Designing a nanobody against a HicB-like antitoxin

How does a binder grip a surface where greasy side chains lie among charged and polar ones? That is the problem posed by this site, built from helix, strand and loop, on a HicB-like antitoxin domain-containing protein from the Terrabacteria group.

Target sequence: MKTNSQLKHQSLEYYLSLKYPMSIYPEEDGGYTVIIPDLPGCMSQGDNLEEAIENINEARELWIETVYCSGKKQIPLPSKLISIINS

Starting nanobody: QLQLVESGGGLVQPGGSLRLSCEASGSGARIGTAAWYRQAPGKQRELVAWIDEDGDTGYADSVKGRFTISRDNAKNTVYLQMNSLRPEDTAIYYCAAFVLQGGRQSHHWGKGTPVTVSS

Here is the predicted structure of the unmutated complex.
Amino acid sequence: MKTNSQLKHQSLEYYLSLKYPMSIYPEEDGGYTVIIPDLPGCMSQGDNLEEAIENINEARELWIETVYCSGKKQIPLPSKLISIINS
Amino acid sequence: QLQLVESGGGLVQPGGSLRLSCEASGSGARIGTAAWYRQAPGKQRELVAWIDEDGDTGYADSVKGRFTISRDNAKNTVYLQMNSLRPEDTAIYYCAAFVLQGGRQSHHWGKGTPVTVSS
């Protein structure tokens, strides 16, 4: 009986509200790279951590909005959320 | 250093056309997924159109059939062709993009280009 629409929680606002784990990498030049592994290709950089976090949040929003609006693929749920559901 | 620079905005009558450009500056920079957003006074920023590295596109329902997003990778530029403009299209238009440079990707916003549709 289940459909993709019933399993996905369908609004853009729902997906924008999800909390994705981030990987933060200090760089030798003093900057930071931040990656959201659950969202392939979603990464950003900043000269300091505050800037890097702001930049990755903007990147996450663009990534999610463009994938949501395309309708061609599912937006992956955060791996931490999936782990909680299955335990 | 790396910047997204919008141009092409201005004042136009209803039914008119404008072409917006968004160019990534910086040696070796390459635009990946890019989008145009707009924000009218007192309203939330909204996604207007997007284009990915493969040239696939998407549009908000409010602009579909009137606006066309495209890219010229040789010029490192993304365009928004806006036809049949209406007063409700009045807004500041922003380019946003993932830009690859030096093996690293970063997300950037441009500063915006104003578009006014008024008789």
């Amino acid at each position: 009986m289940k459909t993709n629409s019933q399993l996905k929680h369908q609004s853009l606002e729902y997906y924008l509200s999800l909390k994705y784990p981030m990987s933060i990498y200090p760089e030798e030049d003093g900057g930071y790279t931040v990656i959201i592994p659950d969202l392939p290709g979603c990464m950003s950089q900043g000269d300091n951590l505050e800037e890097a976090i702001e930049n990755i949040n903007e990147a996450r929003e663009l990534w999610i909005e463009t994938v949501y609006c395309s309708g061609k693929k599912q937006i992956p749920l955060p791996s931490k959320l999936i782990s909680i559901i299955n335990s | 250093q790396l910047q997204l620079v919008e141009s092409g905005g201005g004042l136009v009558q209803p039914g008119g056309s404008l072409r917006l450009s968004c160019e990534a500056s910086g040696s070796g920079a390459r635009i990946g997924t890019a989008a145009w957003y707009r924000q009218a006074p007192g309203k939330q920023r909204e996604l207007v159109a997007w284009i990915d590295e493969d040239g696939d596109t998407g549009y908000a329902d409010s602009v579909k059939g009137r606006f066309t997003i495209s890219r010229d990778n040789a010029k490192n530029t993304v365009y928004l062709q806006m036809n049949s403009l209406r007063p409700e299209d009045t807004a500041i238009y922003y380019c946003a993009a993932f830009v690859l440079q030096g093996g690293r990707q970063s997300h950037h916003w441009g500063k915006g280009t104003p578009v006014t549709v008024s008789s």

Numbering is sequential along each chain and follows no antibody scheme. All structures and outcomes are computed rather than measured, with each effect judged by comparing predicted interfaces. Each step edits the parent, meaning the best design so far, and edits carry forward only when they improve on it.

Problem: The binder's Phe98, in CDR3, rests against Ala59 and Leu62 of the target helix. What does F98I do?

Solution: The edit is computed to be unfavorable. The variant has no reliable pose, so the reason is uncertain, but branched isoleucine may cover the helix less well than a flat ring.

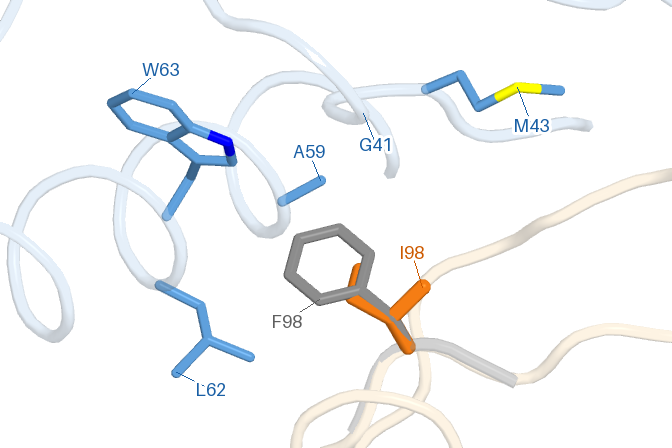
F98I overlaid on the parent's pose near target Ala59, Leu62 and Trp63, with the old side chain gray, the new one orange and target residues blue. Here and below, any dashes link polar atoms that lie close in one sampled model; the text counts only contacts that most of the models share.

Problem: What if F98H puts a different ring against the same target residues, Ala59 and Leu62?

Solution: This is a far poorer predicted binder, with no dependable placement. Histidine is smaller and more polar than phenylalanine, which probably suits this nonpolar patch badly.

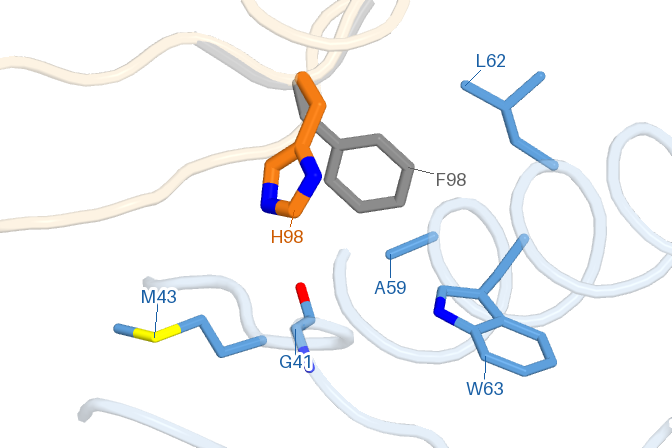
F98H on the parent's pose, near target Ala59, Leu62 and Trp63.

Problem: The binder's Ala29, in CDR1, makes no lasting contact with the target. How does A29S fare?

Solution: It is computed to be favorable and joins the parent. Ser29 has no steady contact either. Elsewhere, binder Ala35 meets target Leu62 as binder Tyr37 leaves it, and binder Arg104 loses its salt bridge to target Glu27. These shifts do not clearly explain the gain.

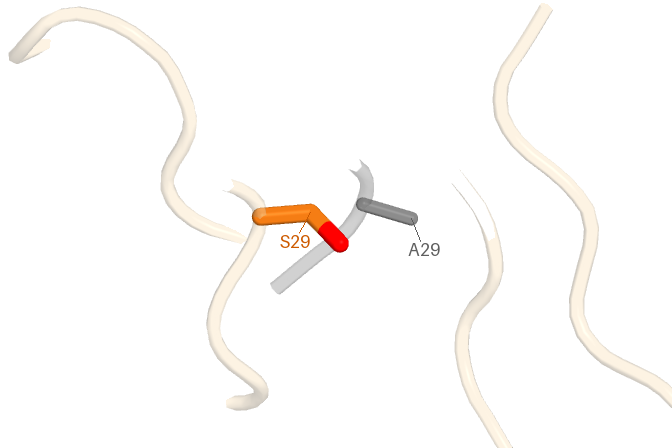
A29S, with no target residue near enough to draw.

Problem: The binder's Asp56, in CDR2, forms a salt bridge with target Lys72. Its His107, in CDR3, lies against target Ser44 and Ala59, and its backbone hydrogen-bonds to Met43 and Ser44. What do D56M and H107F do together?

Solution: They give a far better predicted binder, and both carry forward. Met56 lies along target Ser70 and Lys72. Phe107 keeps the backbone bonds and touches target Glu58, Ala59 and Leu62, while binder Trp109 gains a hydrogen bond to Glu58. Burying more nonpolar surface is a likely reason, though this step cannot divide the credit.

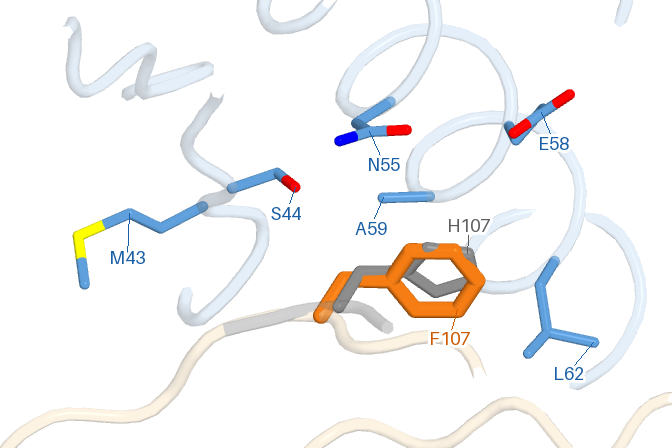
H107F among target Met43, Ser44, Glu58, Ala59 and Leu62.

Problem: The binder's Arg104, in CDR3, now touches target Met43. What follows from R104V?

Solution: The edit is computed to be favorable and is kept. Val104 still touches Met43, and a compact nonpolar side chain may suit that neighbor better than a long charged one. Other shifts cloud the explanation: binder Trp109 moves its hydrogen bond from target Glu58 to Asn55, and binder Arg45 and Leu47 lose contacts with target Glu58 and Glu65, respectively.

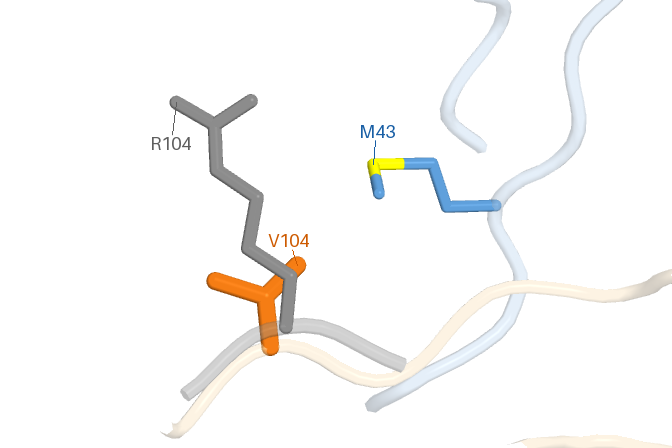
R104V beside target Met43.

Problem: The binder's Phe107 bonds to the target strand through its backbone and leans on Glu58, Ala59 and Leu62 of the helix. What is the effect of F107A?

Solution: Predicted binding is far poorer, and no trustworthy pose emerges. Alanine offers the same backbone groups, so the missing ring is the likely cause.

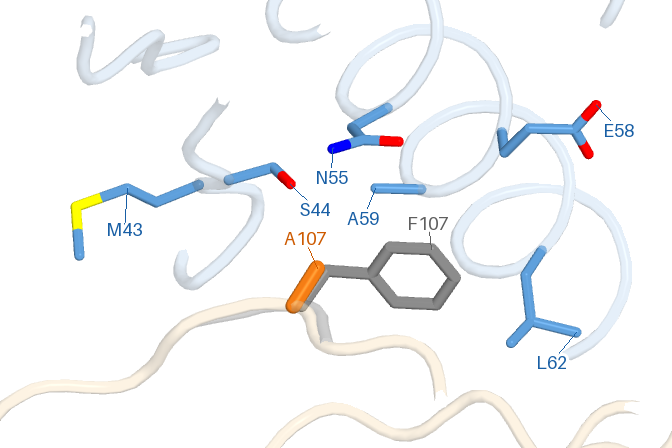
F107A on the parent's pose, near target Glu58, Ala59 and Leu62.

Problem: In this parent, the binder's Phe98 contacts target Ala59, Leu62 and Trp63. How does F98L compare?

Solution: It is computed to be strongly unfavorable, and the variant cannot be placed reliably. Leucine, like isoleucine, is hydrophobic, which suggests that this position also needs the ring's size or shape.

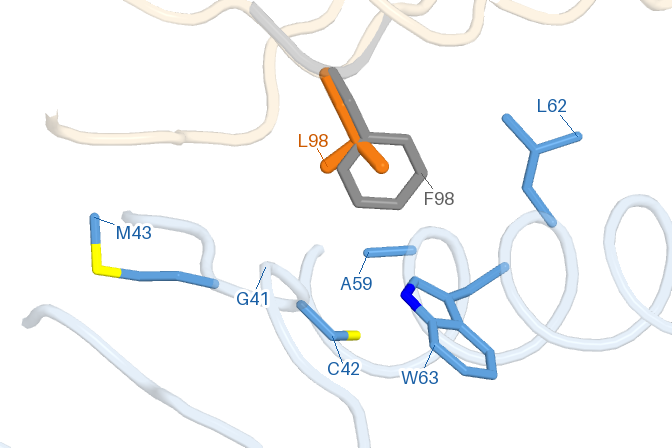
F98L on the parent's pose, near target Ala59, Leu62 and Trp63.

Problem: F107M replaces the binder ring that touches target Glu58, Ala59 and Leu62 with a flexible nonpolar chain. What results?

Solution: The variant is a much poorer predicted binder whose position is uncertain. Methionine probably cannot reproduce the broad, rigid face of phenylalanine.

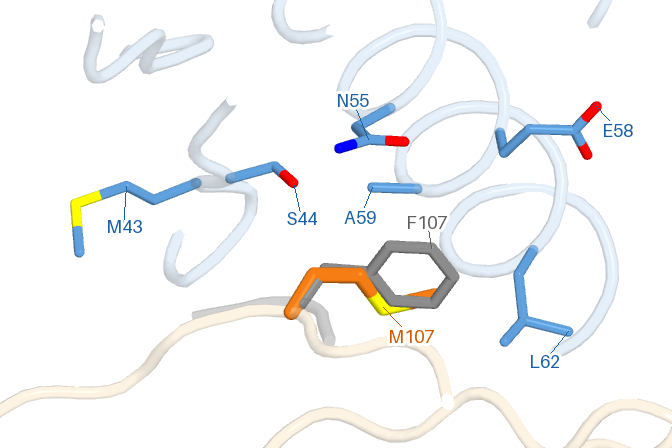
F107M on the parent's pose, near target Glu58, Ala59 and Leu62.

Problem: What happens when F98G puts glycine where the binder meets target Ala59, Leu62 and Trp63?

Solution: The computed effect is strongly unfavorable, with no credible pose. Glycine likely leaves a gap against the helix and may also loosen the base of CDR3.

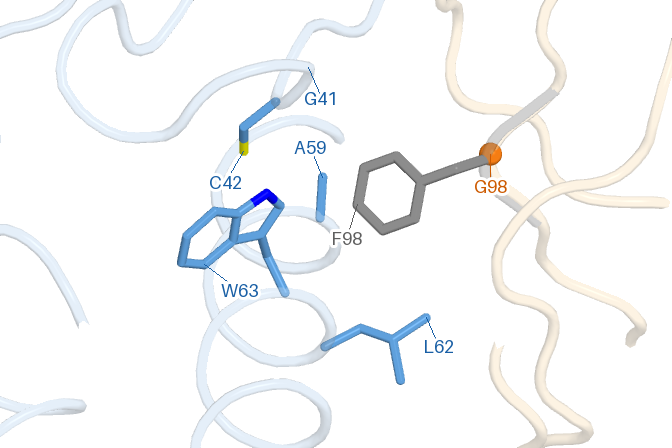
F98G on the parent's pose, near target Ala59, Leu62 and Trp63.

Problem: The binder's Gln105, in CDR3, touches Gly41 in a target loop and hydrogen-bonds to its backbone. What does Q105N do?

Solution: Predicted binding is essentially unchanged, so the parent stays. Asn105 makes the same contacts, and binder Arg45 regains a salt bridge to target Glu58. The shorter amide apparently reaches well enough.

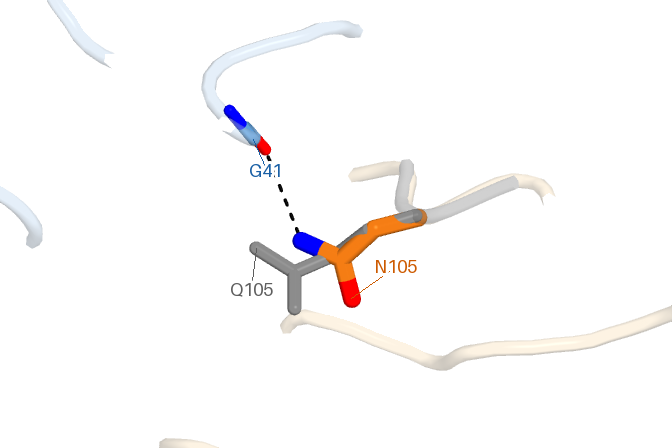
Q105N beside target Gly41.

Problem: And if Q105E turns the binder amide that meets target Gly41 into an acid?

Solution: The edit is computed to be about neutral and is not kept. The binder takes a different pose, in which Glu105 forms a salt bridge with target Lys72. That arrangement may offset the lost Gly41 contact.

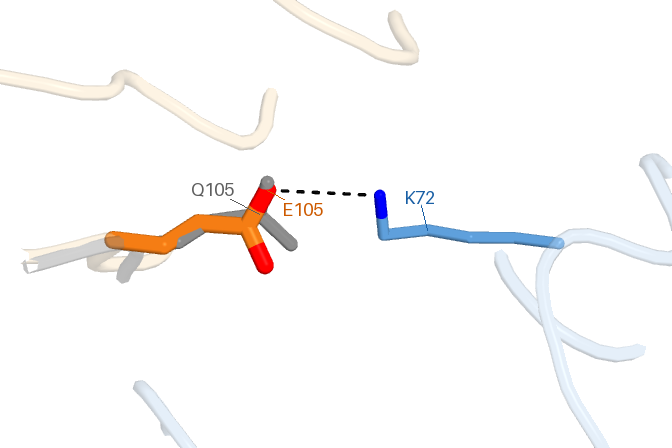
Q105E near target Lys72, with the parent laid onto the new pose.

Problem: The binder's Val104 touches target Met43, and its Phe107 spans the target strand and helix. How do V104L and F107G fare together?

Solution: The pair makes a far poorer predicted binder, without a reliable pose. Losing the ring could account for this, given F107A, but the effect of Leu104 cannot be separated.

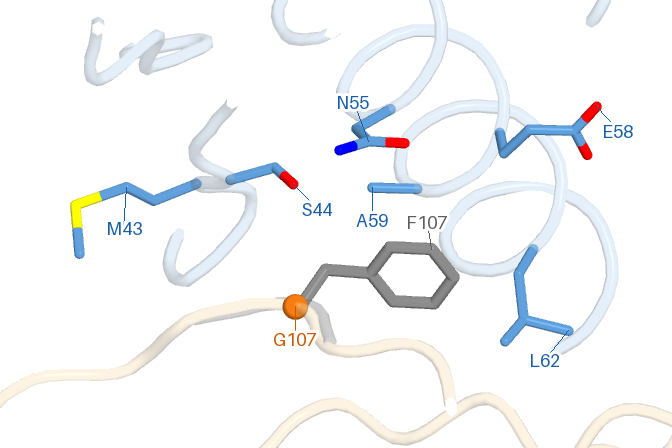
F107G on the parent's pose, near target Met43, Glu58, Ala59 and Leu62.

Problem: The binder's Trp50, in CDR2, covers Thr66 and Cys69 farther along the target helix. What comes of W50L?

Solution: It is a comparable predicted binder, and the parent is retained. Leu50 touches target Glu65 and Thr66, binder Met56 picks up Cys69, and binder Trp109 switches its hydrogen bond from Asn55 to Glu58. Leucine and Met56 seem to share the surface that tryptophan covers.

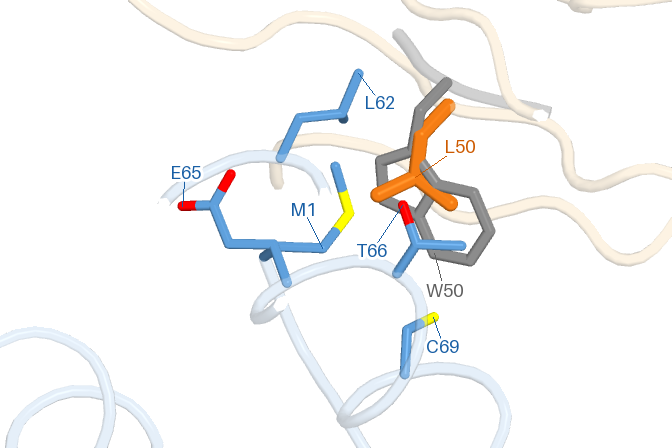
W50L near target Glu65, Thr66 and Cys69.

Problem: The binder's Ser106 sits against target Met43, and its Phe107 against Glu58, Ala59 and Leu62. What do S106T and F107A do?

Solution: Together they are computed to be highly unfavorable, leaving the pose uncertain. F107A alone behaves similarly, so threonine offers no evident rescue, and its own effect is unknown.

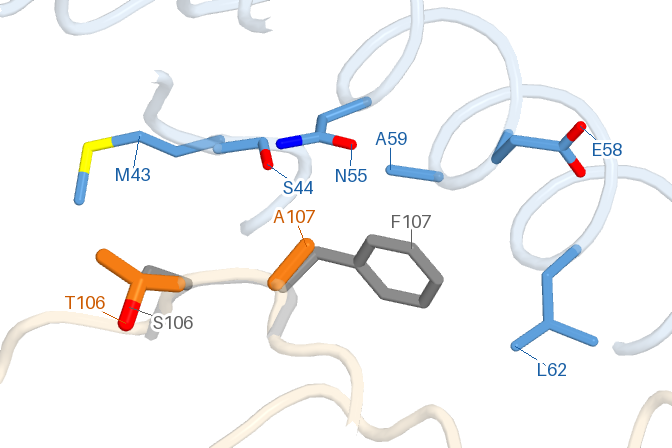
S106T and F107A on the parent's pose, near target Met43, Ser44, Ala59 and Leu62.

Problem: W50V places valine where the binder's tryptophan meets target Thr66 and Cys69. How does it compare?

Solution: This is a far poorer predicted binder. Val50 only grazes target Leu62 and Thr66, although binder Arg45 gains a salt bridge to Glu58. Since leucine is tolerated, the position probably needs reach more than aromatic character.

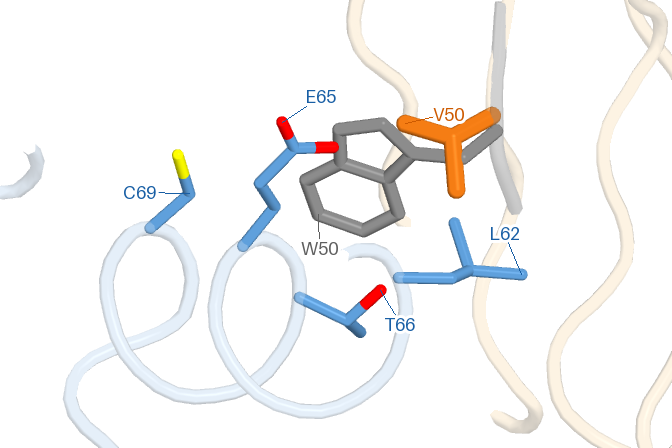
W50V near target Leu62, Thr66 and Cys69.

Problem: The binder's Gln105 bonds to target Gly41, while its Phe107 contacts both strand and helix. What about Q105E with F107A?

Solution: The combination is computed to be strongly unfavorable and yields no convincing pose. Alone, Q105E is about neutral and F107A very costly, which points to the lost ring.

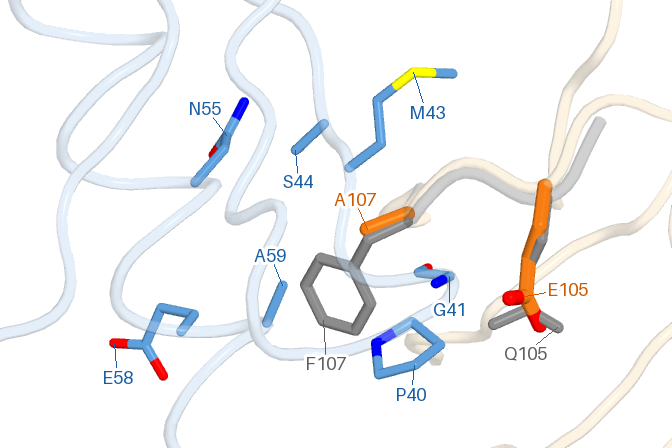
Q105E and F107A on the parent's pose, near target Gly41, Met43, Glu58 and Ala59.

Problem: The binder's Phe98 meets target Ala59, Leu62 and Trp63, and its Val104 meets Met43. What follows from F98Y and V104N?

Solution: Predicted binding is far poorer. The pose shifts, Tyr98 merely brushes target Pro40 and Gly41, Asn104 holds no steady contact, and binder Gln105 no longer rests against Gly41. Polar groups may be hard to bury at these nonpolar spots, but neither edit can be blamed alone.

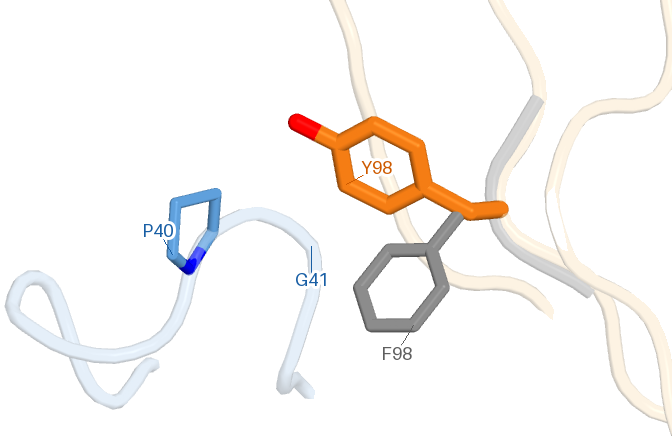
F98Y near target Pro40 and Gly41, with the parent laid onto the new pose.

The best design overall carries A29S, D56M, R104V and H107F. It is a far better predicted binder than the start, with a confidently modelled interface.

Final sequence: QLQLVESGGGLVQPGGSLRLSCEASGSGSRIGTAAWYRQAPGKQRELVAWIDEDGMTGYADSVKGRFTISRDNAKNTVYLQMNSLRPEDTAIYYCAAFVLQGGVQSFHWGKGTPVTVSS

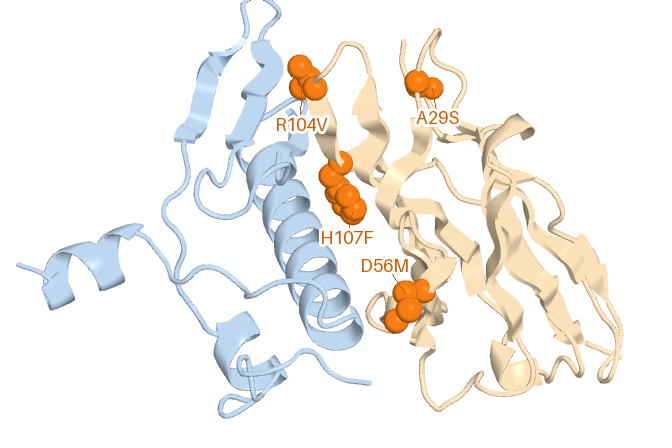
The final complex, with the target pale blue, the binder pale orange and side chains that differ from the start as orange spheres.

What does this target want from a binder? Above all, the predictions favor phenylalanine at binder positions 98 and 107, covering the target helix around Ala59 and Leu62 while the backbone at 107 bonds to Met43 and Ser44. They favor valine over arginine at 104, beside target Met43, and a side chain at 50 that reaches well onto Thr66, such as tryptophan or leucine. Binder Ser29 helps for unclear reasons, and Met56 is supported only together with Phe107.

Polar contacts surround this core. Binder position 105 accepts either amide, or glutamate with a change of pose. Binder Asp52 and Asp54 pair with target Lys72, and binder Trp109 bonds to Asn55, though no edit tests these. The predictions argue against aliphatic, small or polar replacements for either phenylalanine, and against shortening position 50 to valine.